Side-chain changes in an antibody Fv modelled against an archaeal PadR protein

The target was an archaeal transcription regulator PadR N-terminal domain-containing protein, with the sequence: MVKNHLDLIILRLLKSKPRWGYEVNLEIRDRFKVYLSAGTLYPLLHSMEEKGYLQAVWEAEGGRGRKVYRITPRGEEFLTAGARAAEEFLRRIQYEAEIGPFQQKHV

The starting Fv, numbered sequentially along each chain, was: VH: QVQLVQSGAEVKKPGASVKVSCKASGYTFTPYDMHWVRQAPGQGLEWMGRIIPFNGSTKYAPRLQDRVTMTRDTSTSTVYMELSSLRSEDTAVYYCAREDHWSLAYWGQGTTVTVSS VL: DVVMTQSPLSLPVTLGQPASISCKSSQSLEASEEDYTLNWFQQRPGQSPRRLIYWADDRASGVPDRFSGSGSGTDFTLKISRVEAEDVGVYYCMQSMHDTFTFGQGTRLEIK

Structure prediction before any mutation:
Amino acid sequence: MVKNHLDLIILRLLKSKPRWGYEVNLEIRDRFKVYLSAGTLYPLLHSMEEKGYLQAVWEAEGGRGRKVYRITPRGEEFLTAGARAAEEFLRRIQYEAEIGPFQQKHV
Amino acid sequence: QVQLVQSGAEVKKPGASVKVSCKASGYTFTPYDMHWVRQAPGQGLEWMGRIIPFNGSTKYAPRLQDRVTMTRDTSTSTVYMELSSLRSEDTAVYYCAREDHWSLAYWGQGTTVTVSS
Amino acid sequence: DVVMTQSPLSLPVTLGQPASISCKSSQSLEASEEDYTLNWFQQRPGQSPRRLIYWADDRASGVPDRFSGSGSGTDFTLKISRVEAEDVGVYYCMQSMHDTFTFGQGTRLEIK
Repeated sequence: MVKNHLDLIILRLLKSKPRWGYEVNLEIRDRFKVYLSAGTLYPLLHSMEEKGYLQAVWEAEGGRGRKVYRITPRGEEFLTAGARAAEEFLRRIQYEAEIGPFQQKHV
Repeated sequence: QVQLVQSGAEVKKPGASVKVSCKASGYTFTPYDMHWVRQAPGQGLEWMGRIIPFNGSTKYAPRLQDRVTMTRDTSTSTVYMELSSLRSEDTAVYYCAREDHWSLAYWGQGTTVTVSS
Repeated sequence: DVVMTQSPLSLPVTLGQPASISCKSSQSLEASEEDYTLNWFQQRPGQSPRRLIYWADDRASGVPDRFSGSGSGTDFTLKISRVEAEDVGVYYCMQSMHDTFTFGQGTRLEIK
């Protein structure tokens, strides 16, 4: 389920460029078809910031500041490890399906 | 420019159903949620629910969830709200509104639904 | 459900004078530090609602700067620094923190 990997998804989006919370929400909706309310997304962003995976920077544009999130070096390490673990998990699931009693190759 | 154009006024009897349409233009339709809000004569605004156009997922106000259905047709960029088992208390103006920034940024012109015996 | 309570419900104001409308939420609307998903709408007689303020204090495009929003947590205020005749109408707050949005009861602003 995409919600089980929201932290990795968020880190991947922020690795490509810094974004404020609403932009993160829009990208998740567009790319992964997952609805998030502000009350779901922002506590997760806050938790990830506390863990040191993200940092928030106030960016002044048009005279009003905006809290923009960016990935940290610790966040990049976490993303790399998590992406590798997820790829390994998927590979093992696919391998099990290919060896099972009802093997059907789909290429 | 974003435009939300709603279907015309409806007169219905108690027990019937009504289906109101909201045609969107001037923006890419599927990424932005569409909400429905109604207003009985002389009363305040009541949020009815929303639909996510790209997958049709809905969330309804608890008071209405047994009677309201929201759908969309992405090929025509149109959202529909259907309210069943109509009562006189459902007499209202029904608005569609497009979400932006977790807010309701753009509003349709409203559709008057009159429920009378 | 999040209950939104406005006061006053009726607000007669003299032209050129300030006006202030309170909105209280039954739950915190804090999304992050100093960011609150609280909205203000204006409905002029016979018209659709229009957005004035979102995120508690962000003025929507085309809204005059005499309108301002403030507040935090559960307590929010809409202020009009100098009321003009065109400001007659009903003002609604709305929370958009959660999957269900809810409006306040409305505040009718009239020129006395």

All structures and effects on binding described here were computed predictions, and none was measured.

The first mutant carried light T37M, and its predicted affinity rose above that of the starting Fv. The threonine, in CDR-L1, had only grazed target A38, whereas methionine packed against it. A longer, flexible, nonpolar side chain probably suited the alanine methyl group well enough to outweigh the loss of contact between light W55 and target Y42. This mutant became the parent sequence.

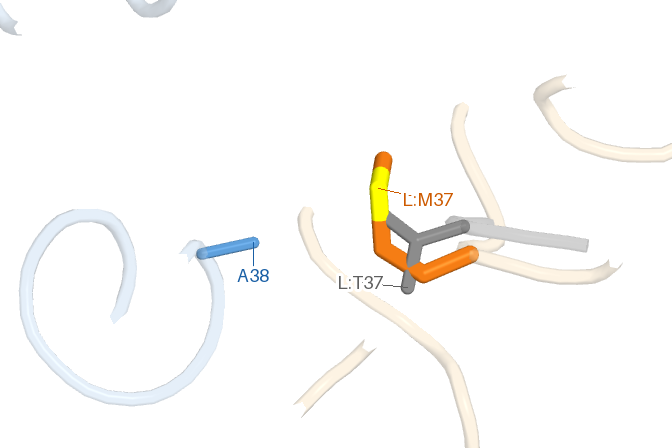
Light T37M beside target A38, with the old side chain in gray, the new one in orange and the target residue in blue. In every panel, a dashed line is a polar contact in that particular model; the description keeps to bonds found in a majority of the models.

Light S32Q and light M97L together left predicted affinity essentially unchanged. In CDR-L1, glutamine kept the serine's contact with target Y42, reached target K67 and hydrogen-bonded to target Y69. In CDR-L3, leucine preserved both the packing and the backbone hydrogen bond with target G39, and also met target A38. The added contacts brought no evident net benefit, and neither change was kept.

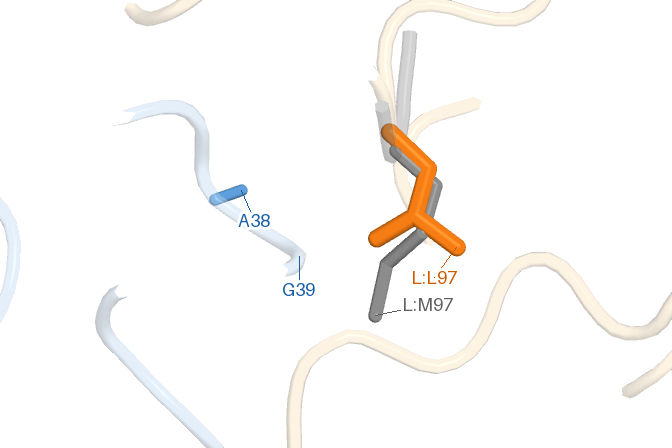
Light M97L with target A38 and G39.

With light W55Y in CDR-L2, the modelled interaction was about as strong as that of the parent sequence. Tryptophan had rested against target W20 and Y22, while the smaller tyrosine only brushed those rings and target R64 and R66. Close packing here therefore seemed to contribute little, although the tryptophan stayed in place.

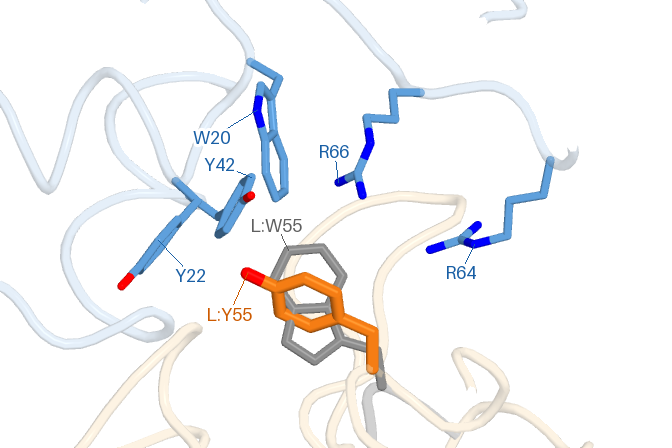
Light W55Y with target W20, Y22, Y42, R64 and R66.

Combining light A31K with light H98Q made predicted affinity fall sharply. In the parent sequence, the CDR-L1 alanine lay against target Y42, and the CDR-L3 histidine lightly touched target S37 and G39. The mutant could not be placed reliably on the target, so its contacts offered no explanation. A long, charged lysine may have fitted poorly where a methyl group had been, but the two changes were not separated, and both were dropped.

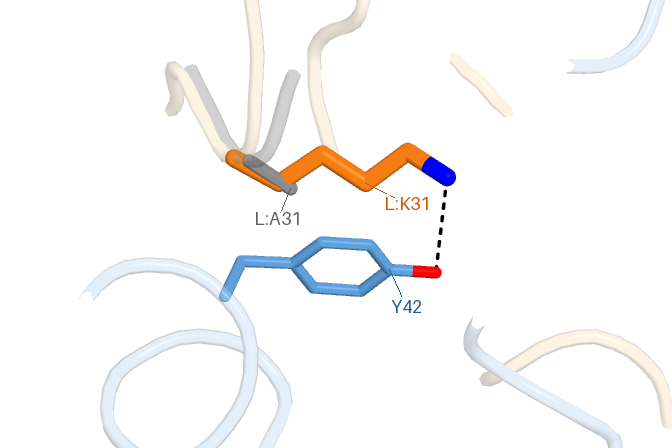
Light A31K with target Y42.

Light D35W paired with light M97E was predicted to diminish binding greatly. The CDR-L1 aspartate had formed a salt bridge with target R64, and the methionine had packed against target G39 while their backbones shared a hydrogen bond. No dependable bound arrangement emerged for this mutant. Removing a charge pair, adding a bulky ring or placing a carboxylate at a close-packed site could each have been costly, and the parent sequence was retained.

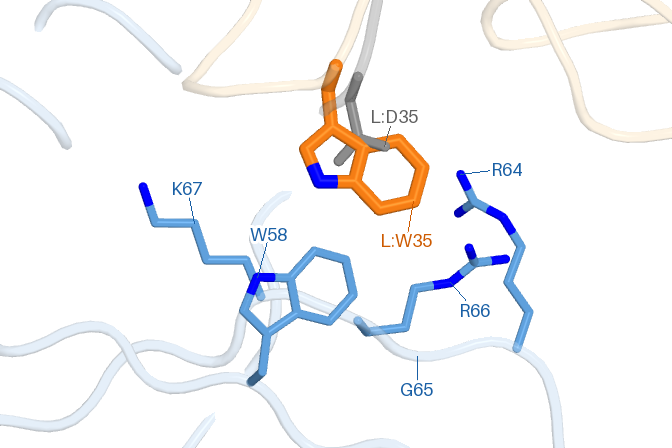
Light D35W, with the mutant laid onto the pose of the parent sequence, near target W58, R64, G65, R66 and K67.

Heavy I52T, in CDR-H2, produced a large increase in predicted affinity. Isoleucine had packed against target Y35, which the smaller, more polar threonine scarcely reached. The gains appeared in CDR-H3, where heavy E99 now packed against and hydrogen-bonded to target Y35 and formed a salt bridge with target R29, while heavy D33 lost its own bridge to that arginine. Reducing the bulk beside the tyrosine may thus have allowed a better arrangement of the surrounding polar groups. The change joined light T37M in the parent sequence.

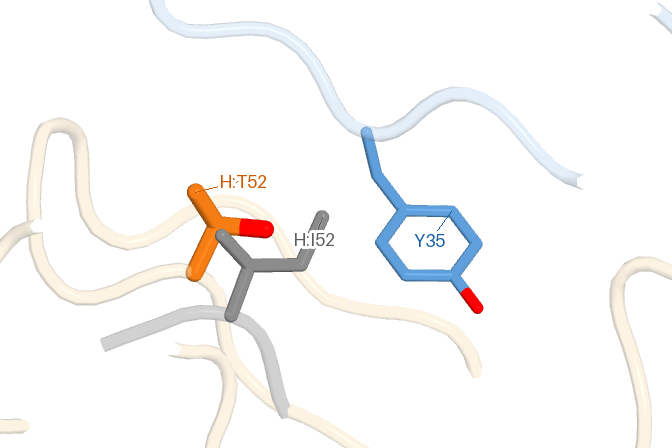
Heavy I52T with target Y35.

Predicted affinity decreased with light D35K. The aspartate's salt bridge to target R64 gave way to lysine packing against target Y42. This apparently did not compensate for reversing a charge next to an arginine, a reading consistent with the earlier mutant that had put tryptophan here. The aspartate was kept.

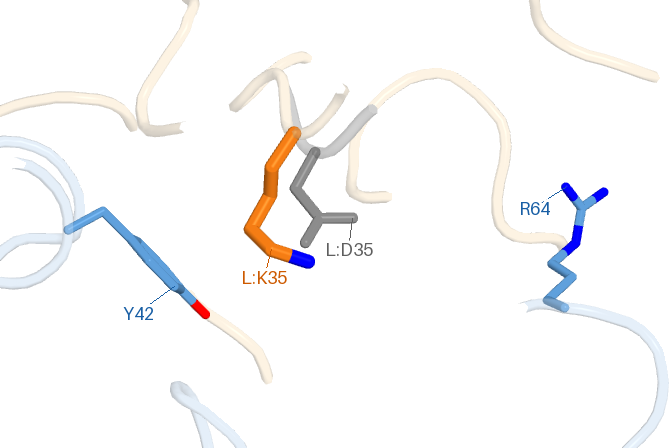
Light D35K with target Y42 and R64.

When heavy D100V was combined with light S32Y, the modelled interaction became much weaker. The CDR-H3 valine, like the aspartate before it, made only marginal contact with target Y22. The new tyrosine still met target Y42 and extended to target H46 and K67, but light E34 lost its packing against target W58. These contacts did not clearly account for so large a fall or show which change caused it, and neither was carried forward.

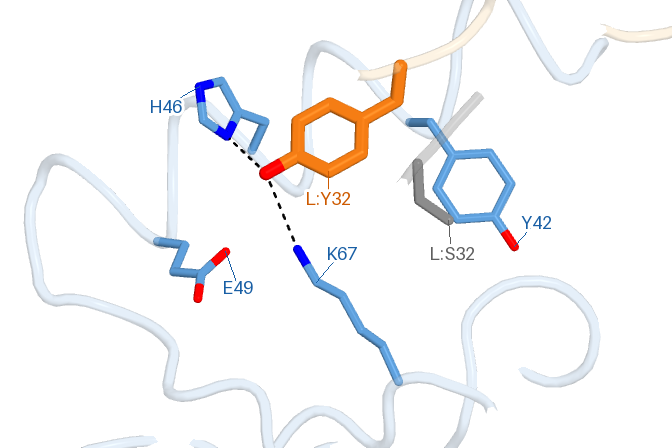
Light S32Y with target Y42, H46, E49 and K67.

Heavy H101A, in CDR-H3, was predicted to diminish binding. Histidine had packed against target Y22 and hydrogen-bonded to it through the backbone, whereas alanine only skimmed target W20 and Y22. Nearby, heavy Y32 gained contact with target L26, heavy D33 regained its bridge to target R29, and heavy E99 bonded to target Y22. However, packing was lost between heavy E99 and target Y35 and between light W55 and target Y22. The histidine, whose ring probably helped to seat the loop, was retained.

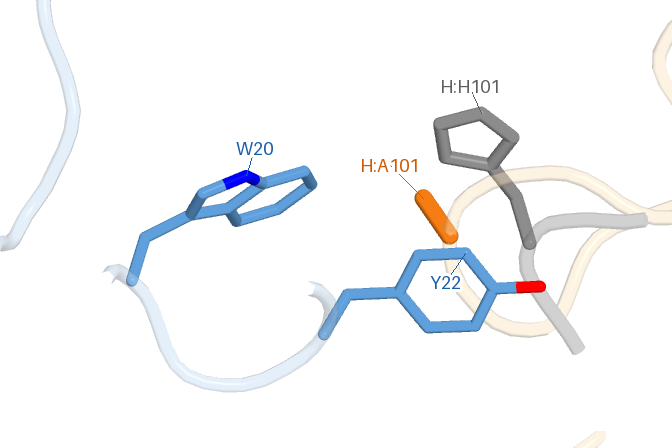
Heavy H101A with target W20 and Y22.

The CDR-H2 change heavy R50T weakened the modelled interaction and was not adopted. Arginine had lain against target Y35, but threonine made no lasting contact with the target, presumably because it was too short. A new hydrogen bond between heavy D100 and target Y22 did not appear to make up the difference.

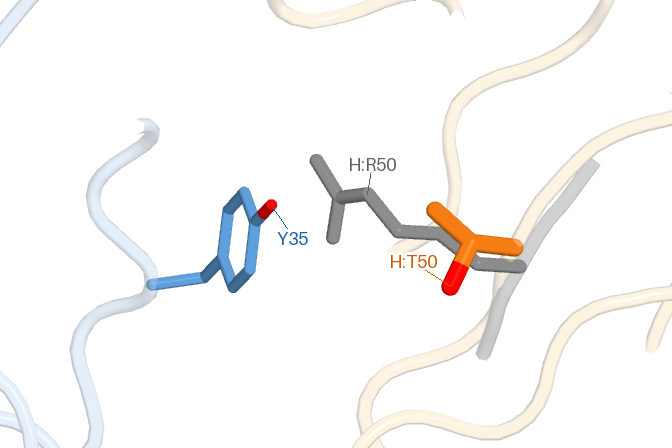
Heavy R50T with target Y35.

For the mutant carrying heavy D33L and heavy W102F, predicted affinity increased. In CDR-H1, leucine kept the aspartate's contact with target Y35 and added packing against target R29. In CDR-H3, phenylalanine held the tryptophan's contacts with target Y22, N25, S37, A38 and Y42 and gained target Y35, but gave up target L41 and a hydrogen bond to the backbone of target L36.

Around these changes, target R29 acquired a hydrogen bond from the backbone of heavy P31 and packing from heavy F54. Heavy T52 settled against target Y35 as heavy R50 and E99 lost their contacts with it. More nonpolar packing around the tyrosine ring and the arginine's long side chain may explain the gain, although neither change could be credited alone. Both entered the parent sequence.

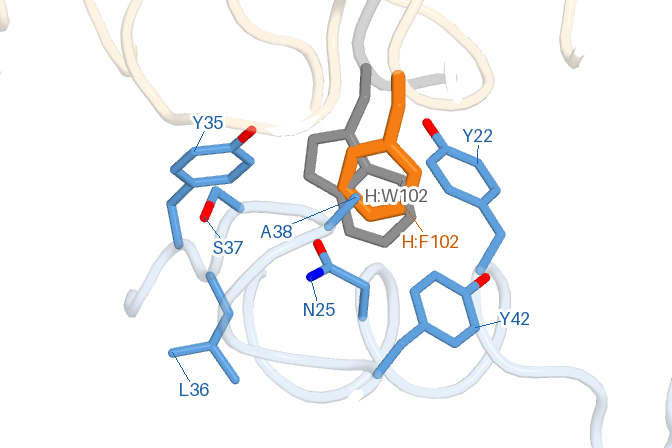
Heavy W102F with target Y22, N25, Y35, L36, S37, A38 and Y42.

Heavy H101E caused predicted affinity to fall steeply. Glutamate still lay against target W20 and Y22 and even formed a salt bridge with target R66, but the backbone hydrogen bond to target Y22 disappeared. Heavy T52 also lost target Y35, and heavy F54 lost target V34 and Y35, while light D99 gained contact with that tyrosine. Taken with the alanine mutant, this suggested that the histidine suited its aromatic neighbours in a way that a new charge pair could not replace, and it again stayed.

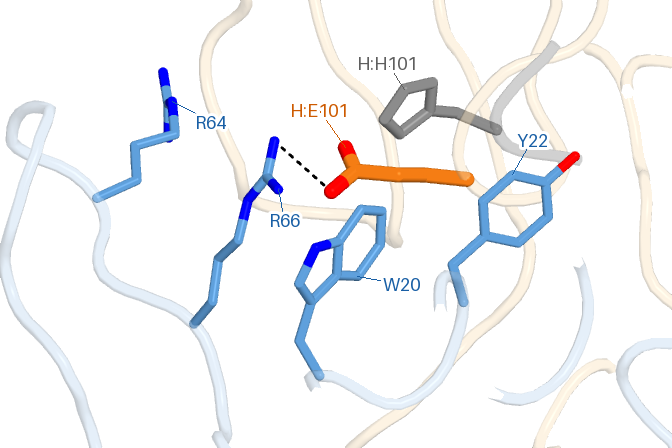
Heavy H101E with target W20, Y22, R64 and R66.

The modelled interaction grew weaker with heavy P31D and light D58Y. The CDR-H1 proline's backbone hydrogen bond to target R29 was lost, and its replacement found no stable partner. In CDR-L2, a salt bridge to target R66 was exchanged for tyrosine packing and hydrogen bonding with target R64. Light W55 and M97 gained contacts with target Y22 and A38, respectively, but heavy T52 lost target Y35 and heavy F54 lost target R29 and V34. A looser hold by the heavy chain may have mattered, though either change could have been responsible, and both were discarded.

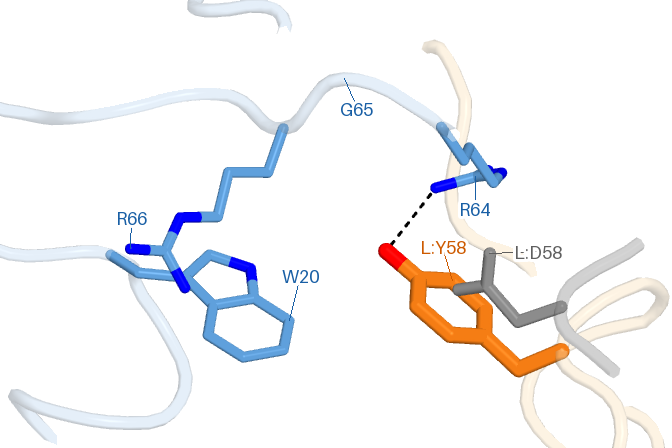
Light D58Y with target W20, R64, G65 and R66.

Light D57S made no appreciable difference to predicted affinity. This CDR-L2 aspartate had formed a salt bridge with target R64 in the starting Fv, but it had no persistent target contact in the current parent sequence, and neither did serine. Its charge appeared dispensable in this setting, and the parent sequence was left as it was.

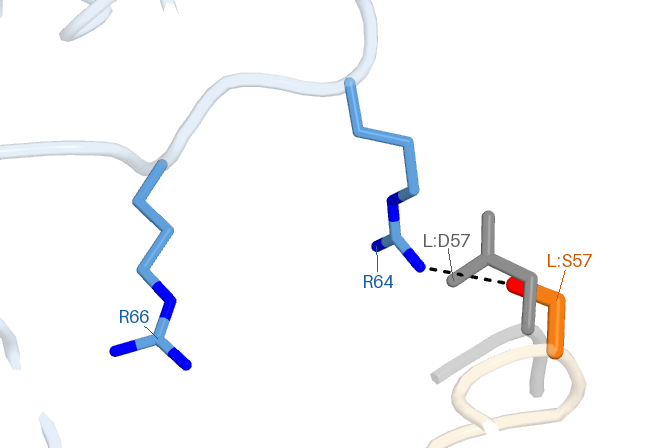
Light D57S with target R64 and R66.

Predicted affinity fell with heavy D100T. By this stage the aspartate was hydrogen-bonded to target Y22, which threonine hardly touched, and a new contact between light D99 and target Y35 did not offset the loss. The carboxylate was probably a better partner for the tyrosine, or a better fit to the loop, than a branched neutral side chain, and it was kept.

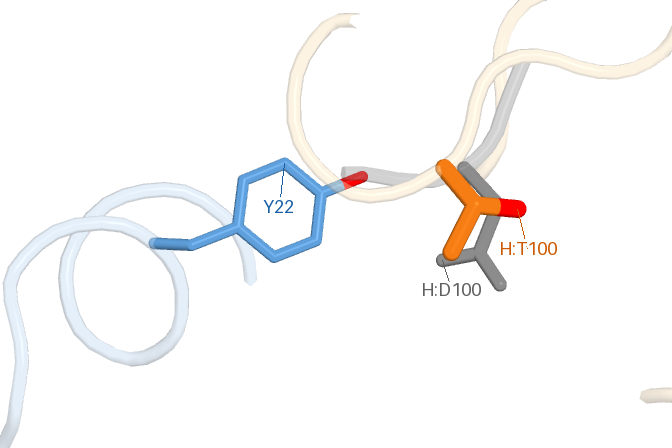
Heavy D100T with target Y22.

Heavy F54R, in CDR-H2, was predicted to diminish binding. Phenylalanine had spread across target R29, K33, V34 and Y35, whereas arginine turned to target D30 and formed a salt bridge. The hydrogen bonds from heavy P31 to target R29 and from heavy N55 to the backbone of target K33 were lost, and heavy R50 and light D99 replaced heavy T52 against target Y35. Broad aromatic packing seemed more valuable here than a charge pair, and the change was rejected.

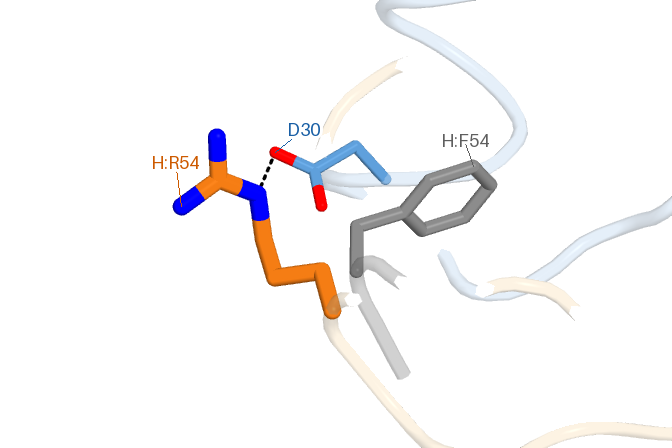
Heavy F54R near target D30, with the old binder laid onto the new pose.

Heavy E99Y together with heavy D100W made the modelled interaction far weaker. Both acidic residues had hydrogen-bonded to target Y22, and the glutamate had also bridged to target R29. Tyrosine instead packed against target Y35, and tryptophan had no consistent contact. Heavy H101 lost its packing against target W20 and its backbone bond to target Y22, and heavy N55 lost its bond to target K33, although light W55 gained contact with target Y22. The large rings probably disrupted the polar network of CDR-H3, with the share of each unresolved, and neither was kept.

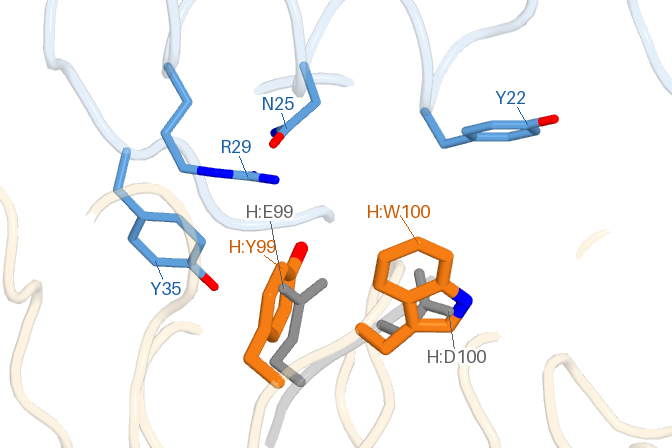
Heavy E99Y and heavy D100W with target Y22, N25, R29 and Y35.

The highest-ranked design thus carried light T37M and heavy D33L, I52T and W102F, and its predicted affinity was far above that of the starting Fv. Its interface was modelled with confidence, and its sequence was: VH: QVQLVQSGAEVKKPGASVKVSCKASGYTFTPYLMHWVRQAPGQGLEWMGRITPFNGSTKYAPRLQDRVTMTRDTSTSTVYMELSSLRSEDTAVYYCAREDHFSLAYWGQGTTVTVSS VL: DVVMTQSPLSLPVTLGQPASISCKSSQSLEASEEDYMLNWFQQRPGQSPRRLIYWADDRASGVPDRFSGSGSGTDFTLKISRVEAEDVGVYYCMQSMHDTFTFGQGTRLEIK

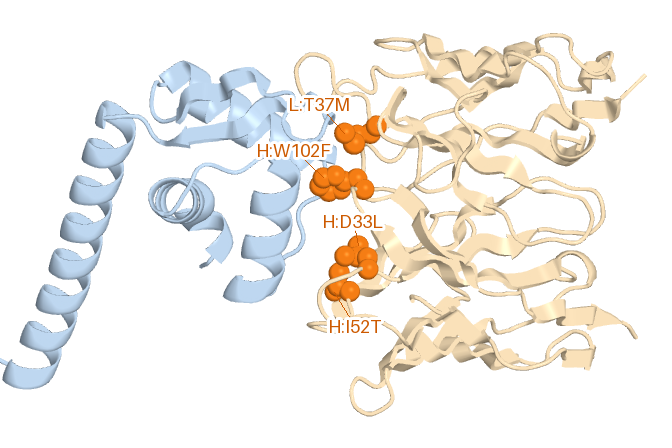
The whole final complex, with the target in pale blue, the binder in pale orange and the side chains that differ from the start as orange spheres.

Overall, the predictions favored an interface carried mainly by the heavy chain around target Y22, R29 and Y35. In CDR-H3, this meant acidic residues at heavy 99 and 100, histidine at heavy 101 against target W20 and Y22, and an aromatic ring at heavy 102. Around target R29 and Y35, they favored a small threonine at heavy 52 and phenylalanine at heavy 54, with leucine at heavy 33 supported only in combination with phenylalanine at heavy 102. Arginine was preferred to threonine at heavy 50. On the light chain, they favored methionine at position 37 against target A38 and aspartate at position 35 near target R64 and R66, while methionine or leucine at light 97 packed against target G39. Light 55 and 57 tolerated the changes tried.

The predictions argued against shortening or acidifying heavy H101, replacing the acidic pair in CDR-H3 with large rings, putting arginine at heavy 54 and reversing the charge of light D35. Less certainly, since the evidence came from paired changes, they also disfavored lysine at light 31, tyrosine at light 32 and glutamate at light 97. A new salt bridge did not raise predicted affinity when it came at the expense of established aromatic packing and backbone hydrogen bonds.